# Tuning a minibinder against a bacterial flavin reductase family protein

The site on this bacterial flavin reductase family protein posed a problem of mixed chemistry. Arginines, lysine and aspartates lay among loops with exposed backbone, beside a partly hydrophobic helix. A binder had to cover that surface without burying unpartnered charges. All structures and binding outcomes here were predicted from modelled complexes, not measured.

Target sequence: MRRRGRTDGAAVISLDPASLNPTRSYLLQIACIQPRPIALVATCSAAGVVNLAPFSYFTGVASTPPTLCLSISRRQPEKDTYANLLATRELVVHMVDRPMAERMVACSADYPPEVNELATCGFTAVASEVVKPPRVAEAPIAMECRLRQVVEVVEGDHGAHLVLATILRYHVSEAVWNGGRIDSTPLDPIGRLGGQSYCTCRTRFDLPRPPKP

Starting binder sequence: GEGDPEVDDMRNFRPIALRDIAELARDMRETVASGEMTPERRAEFEKRFRELYEELALIDEWLARNAPQ

A model of the two together, with the target as the first chain:
Amino acid sequence: MRRRGRTDGAAVISLDPASLNPTRSYLLQIACIQPRPIALVATCSAAGVVNLAPFSYFTGVASTPPTLCLSISRRQPEKDTYANLLATRELVVHMVDRPMAERMVACSADYPPEVNELATCGFTAVASEVVKPPRVAEAPIAMECRLRQVVEVVEGDHGAHLVLATILRYHVSEAVWNGGRIDSTPLDPIGRLGGQSYCTCRTRFDLPRPPKP
Amino acid sequence: GEGDPEVDDMRNFRPIALRDIAELARDMRETVASGEMTPERRAEFEKRFRELYEELALIDEWLARNAPQ
């Protein structure tokens, strides 16, 4: 690696979040927390209209019970994904690989709520086993989920819904499955960096675990 | 609808900032009307207006670069 280390005694920039307006606070946070995993989330309205949207405030919470979380920003009117979650309590979360990236971005166009984004963006729907929203056939991993809990994080007109969801069913493509394990090379996941920027996970390294002291 | 979360969130910040400007303007008018305006308080109002308009400019610049046409 040819990058210089931090050998010049570079100063640390220290920032108090209370000194930032909400927009600067947001832009700083999404830049500080990268790479971010991406959840491509399918939901249905009460009328059964499929919605598909990507979120990068996303991670696992617990393996027992099997739980993931999404943070969905508050808005008036609420984001379609959150409105659908309140109405139906069901979602399907998909991992996003490099081949899906352009179609995932196409789903972020501002479609009317009656438009089925999954089909419009060139994805193929597959019926889910235990929830109403469909799976995206092209996704290497899909997780059928039920809303477990919402934790509100609120300050004035700002804030987010922290959605905790129980995973009811895993679907894993055989192309990424290797002897009971998911193989990162064929999985080829992408991460969000901010703005229009994404990364792949194609440069990887292993670190041996330290020996037991 | 909902679009890209960053574009949606930035678009949502704009009306909030505009409401804050409207509230600040009302507070300034009431301070003048009550006879309580001082040069120090006027400078503080002006600083807060400047900060809010800077936020609006940041939002609009970011959206121009990052929002779909």

The 69-residue binder had an N-terminal loop and two helices. Each variant was built on the running best, initially the starting design, and compared with it. Substitutions always refer to the binder.

## The two ends of the binder

With A64R in place, the binder was predicted to bind about as well as before. Neither alanine nor arginine made steady contact from this helix 2 position, and the substitution was not kept.

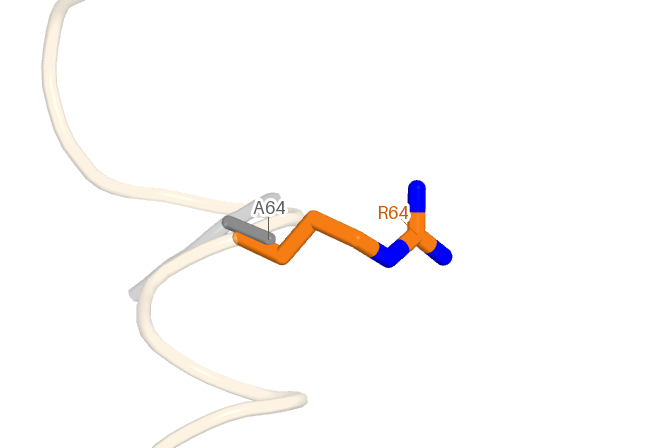
A64R, with no target residue near enough to draw; close-ups show old side chains in gray, new ones in orange and target residues in blue. The close-ups each come from a single predicted structure, whose polar contacts are dashed; the text follows the consensus of the predictions, so the two can differ.

All told, the E2K+E6V+E55V variant bound more weakly in the prediction. In the N-terminal loop, K2 lost hydrogen bonds to the target's N51 and T81. In helix 1, V6 gave up salt bridges to target R36 and R192, and in helix 2, V55 lost hydrogen bonds to target T23. Any of these losses could have mattered.

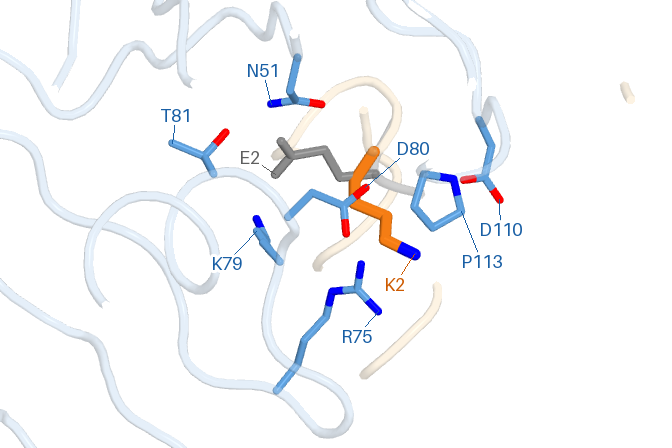
E2K with target N51, K79, D80 and T81.

The call for A67P was that predicted binding fell sharply. A67, in the C-terminal tail, had no steady target contact, yet the variant could not be placed reliably. Proline may have strained the backbone; the contacts offered no explanation.

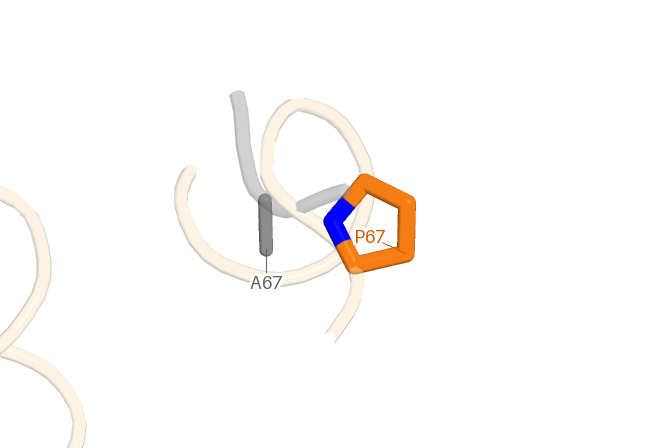
A67P, with no target residue near enough to draw.

The takeaway for E2D was that predicted binding improved. The shorter acid lost the hydrogen bond to target N51, kept those to T81 and added one to the backbone of D80. The binder's G1 gained hydrogen bonds to target P112 and E117, suggesting a better-seated terminus. This became the running best.

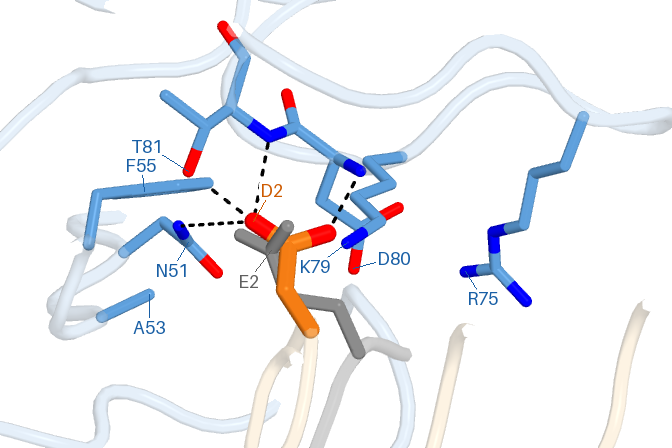
E2D with target N51, A53, K79, D80 and T81.

Per the model, N66F probably impaired recognition severely. At the end of helix 2, asparagine had grazed target G195 and Q196. Phenylalanine lay against Q196 and hydrogen-bonded to it through its own backbone, while the binder's distant G1 lost its bond to target P112. These changes did not readily explain so large a drop.

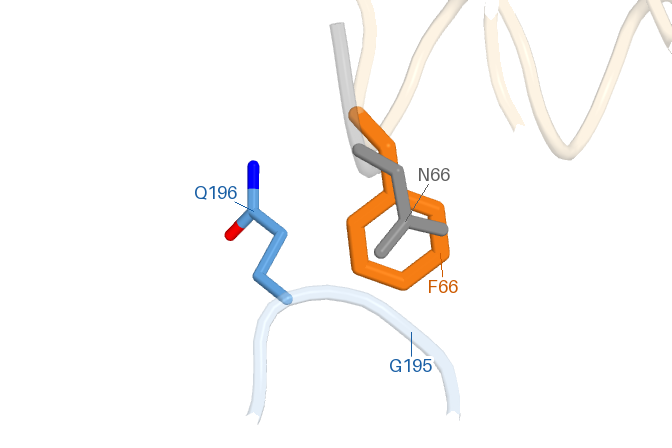
N66F with target G195 and Q196.

## Helix 1 and its neighbours

Incorporating E6W+D9Y+M10F was predicted to reduce affinity greatly, and no reliable complex emerged. In helix 1, E6 had paired with target R36 and R192, D9 with K79, and M10 had rested against T23, Y26 and L27. Three aromatics plausibly crowded this face while removing its charge pairing.

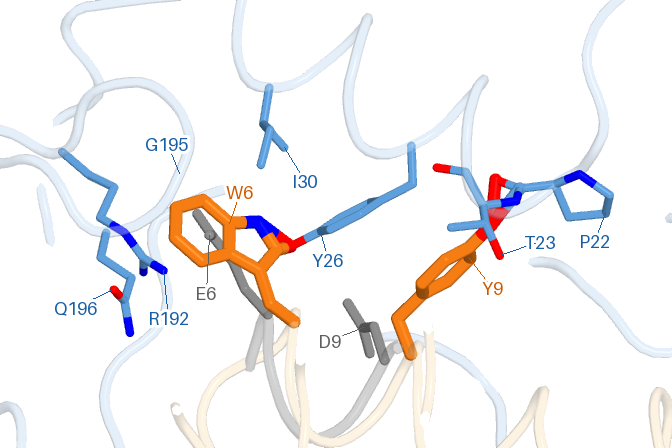
E6W and D9Y with target Y26, I30 and R192.

With G3P+P5E+D20K in place, the binder was expected to bind better. P5 had only leaned on target P54, whereas E5 lay against F55, hydrogen-bonded to S56 and formed a salt bridge with R192. P3 met target D110, and K20 brushed P22 and H158. The glutamate offered the clearest rationale, but was not tested alone. All three entered the running best.

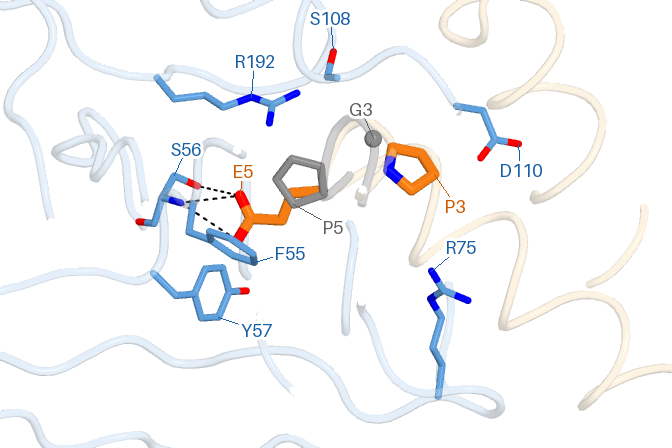
P5E and G3P with target F55, S56, D110 and R192.

All told, the W62Y variant bound no differently in the model. Either ring rested against target L27 from helix 2, so the smaller aromatic apparently sufficed. The running best retained W62.

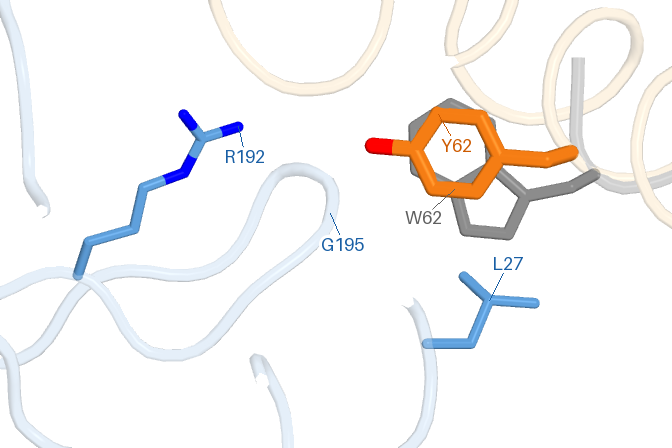
W62Y with target L27, R192 and G195.

The call for E6V+D8N+E55Q was that computed binding dropped steeply. V6 touched only target I30, losing the arginine pairings. N8 hydrogen-bonded to target R75 but surrendered salt bridges to R75 and K79, and Q55 lost the bond to the T23 backbone. Together, neutral side chains seemed poor stand-ins for these acids.

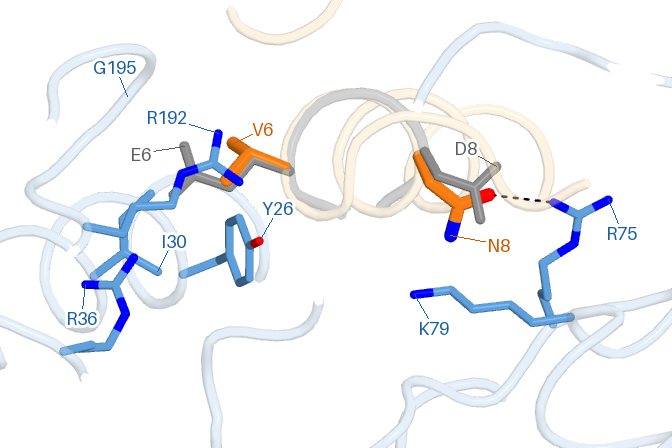
E6V and D8N with target R36, R75, K79 and R192.

The takeaway for L58K+N66G was that predicted binding deteriorated markedly. L58 had nestled against target T23, R24 and L27, while lysine reached only L27. G66 still skimmed target Q196. Poorer packing, a charge near target R24 or a glycine-loosened helix could each have contributed.

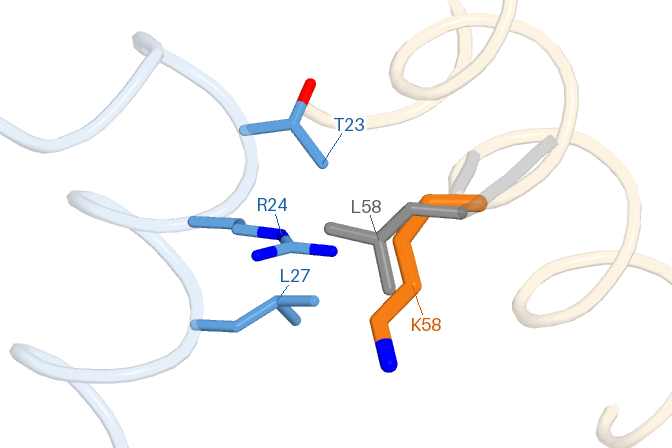
L58K with target T23, R24 and L27.

Per the model, E6P+R19L probably weakened recognition a great deal. P6 touched target R192 without the glutamate's salt bridges, and the binder's neighbouring E5 lost its own bridge to that arginine. Farther along helix 1, L19 abandoned the pairing with target D157. Charge complementarity thus eroded in two separate places.

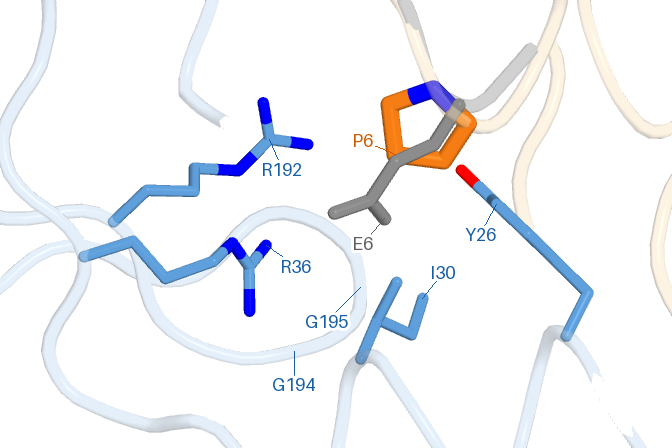
E6P with target I30, R36, R192 and G195.

## The N-terminal loop and the charged rim

Incorporating D2S+E5D was expected to cut affinity substantially. S2 hydrogen-bonded to target N51 and E117 but left K79, D80 and T81, and the binder's G1 lost its bonds to N51 and E117. D5 preserved the polar links to target S56 and R192 but no longer lay against F55. Reach and shape may have mattered alongside charge.

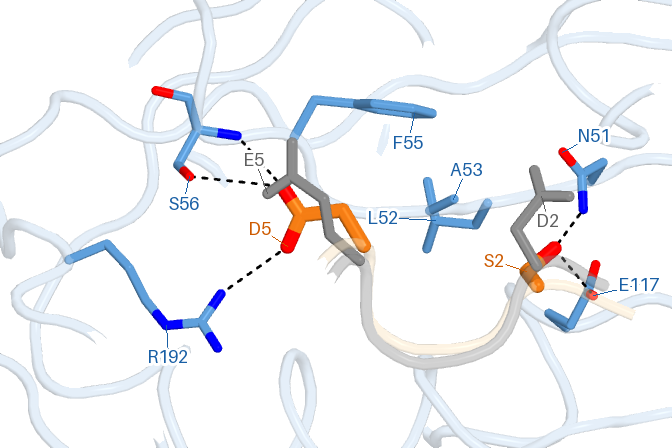
D2S and E5D with target N51, F55, S56, E117 and R192.

With R19K in place, modelled binding stayed about the same. Lysine maintained the salt bridge to target D157, suggesting that either positive side chain served. R19 remained in the running best.

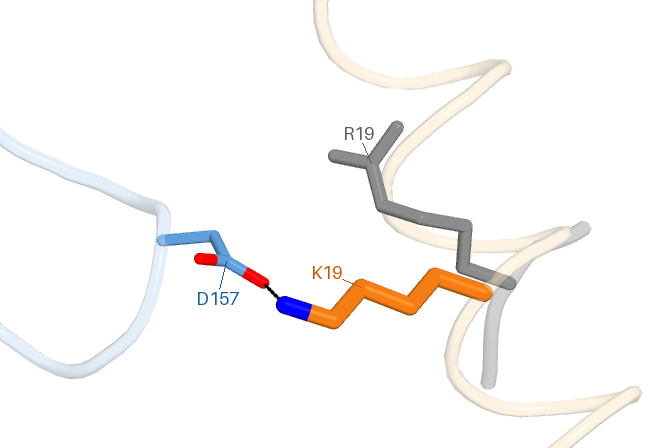
R19K with target D157.

All told, the D2Y+D9L+N12Q variant was predicted to bind far more weakly. Y2 reached target R75 and E78 but lost the hydrogen bonds to D80 and T81. L9 still contacted target Y26, without aspartate's hydrogen bonds to Y26 and S73 or its salt bridge to K79. Q12 settled against target R75. The new contacts apparently failed to repay the lost ones.

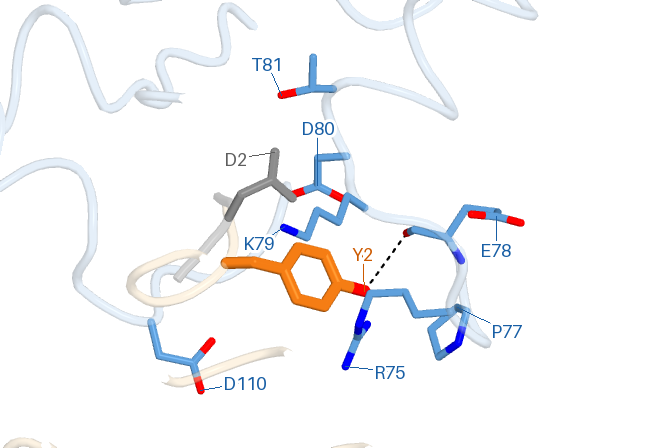
D2Y with target R75, E78, K79, D80 and T81.

The call for D9E+P15K was that predicted binding rose. E9 stayed against target Y26, though without the hydrogen bond, kept its bond to S73 and switched its salt bridge from K79 to R75. K15 only grazed target Q76, but replacing proline may have steadied helix 1. Neither substitution was isolated, and both joined the running best.

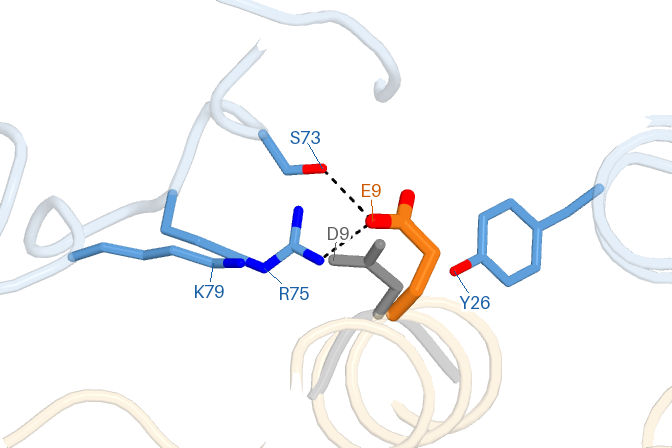
D9E with target Y26, S73, R75 and K79.

The takeaway for E9F was that computed binding worsened. The ring touched target Y26 and S73 but could neither hydrogen-bond to S73 nor pair with R75. This single substitution suggested that position 9 needed polar chemistry as well as packing.

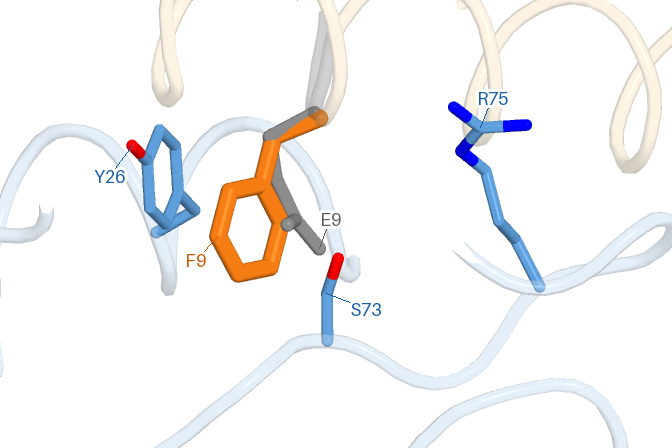
E9F with target Y26, S73 and R75.

## Where the binder meets the target's T23 and R192

Per the model, E5F+E6P+E55R probably damaged recognition badly. F5 contacted target P54, V105, S108 and R192, and P6 contacted I30 and G195, but both positions lost their salt bridges. R55 lost the hydrogen bonds to target T23, and the binder's G1 changed partners. Nonpolar contact seemingly could not replace this polar network.

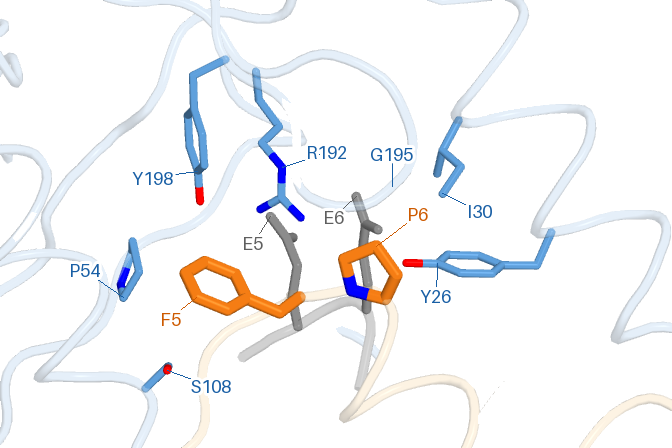
E5F and E6P with target I30, P54, S108 and R192.

Incorporating R19W+I59K was predicted to lower affinity sharply. W19 made no steady contact, forfeiting the salt bridge to target D157. In helix 2, K59 hydrogen-bonded to target T23 where isoleucine had packed, and the binder's E55 lost its hold on T23. The new bond may have come at the cost of better ones.

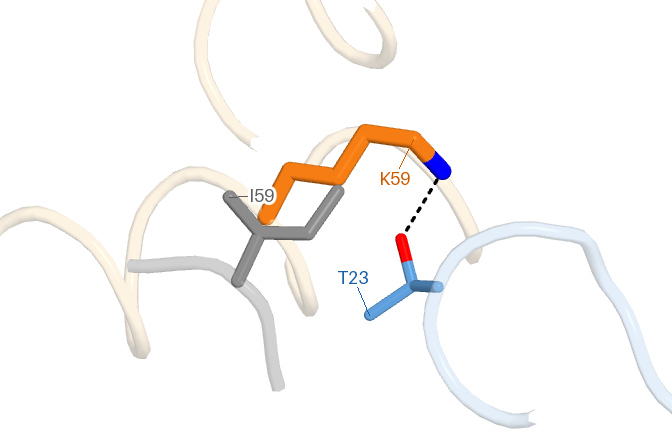
I59K with target T23.

## The interface as a whole

The best design carried E2D+G3P+P5E+D9E+P15K+D20K. It was predicted to bind far better than the start, with a confidently modelled interface.

Final binder sequence: GDPDEEVDEMRNFRKIALRKIAELARDMRETVASGEMTPERRAEFEKRFRELYEELALIDEWLARNAPQ

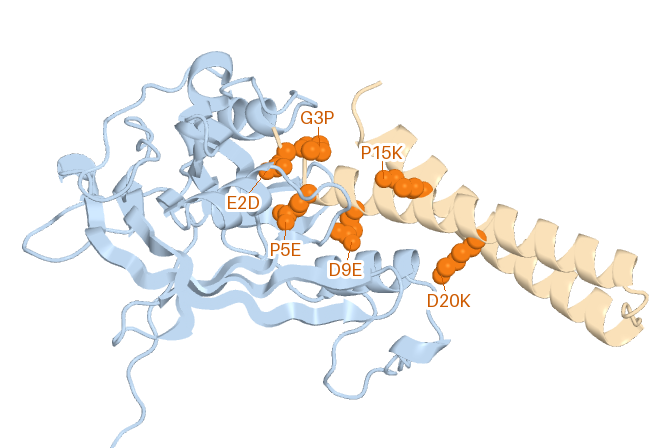
The final complex, with the target in pale blue, the binder in pale orange and side chains that differ from the start as orange spheres.

The predictions favored an acidic N-terminal stretch. The binder's D4, E5 and E6 surrounded target R192, with E6 also reaching R36, while D8 and E9 engaged target R75 and D8 also paired with K79. Aspartate was preferred to glutamate at binder position 2, beside target D80 and T81. Every variant that removed the acid at binder position 2, 5, 6, 8 or 9 fared worse, although only E9F did so in isolation.

Elsewhere, the best models placed the binder's hydrophobic M10, F13, L58, I59 and W62 over target T23, Y26 and L27, with binder E55 hydrogen-bonding to T23. Tyrosine served equally at binder position 62. Position 19 suited arginine or lysine opposite target D157, which the binder's K20 also engaged.

The predictions argued against trading these charge pairs for hydrophobic bulk, against phenylalanine at binder position 66 and proline at 67, and, less certainly, against lysine at 58 or 59.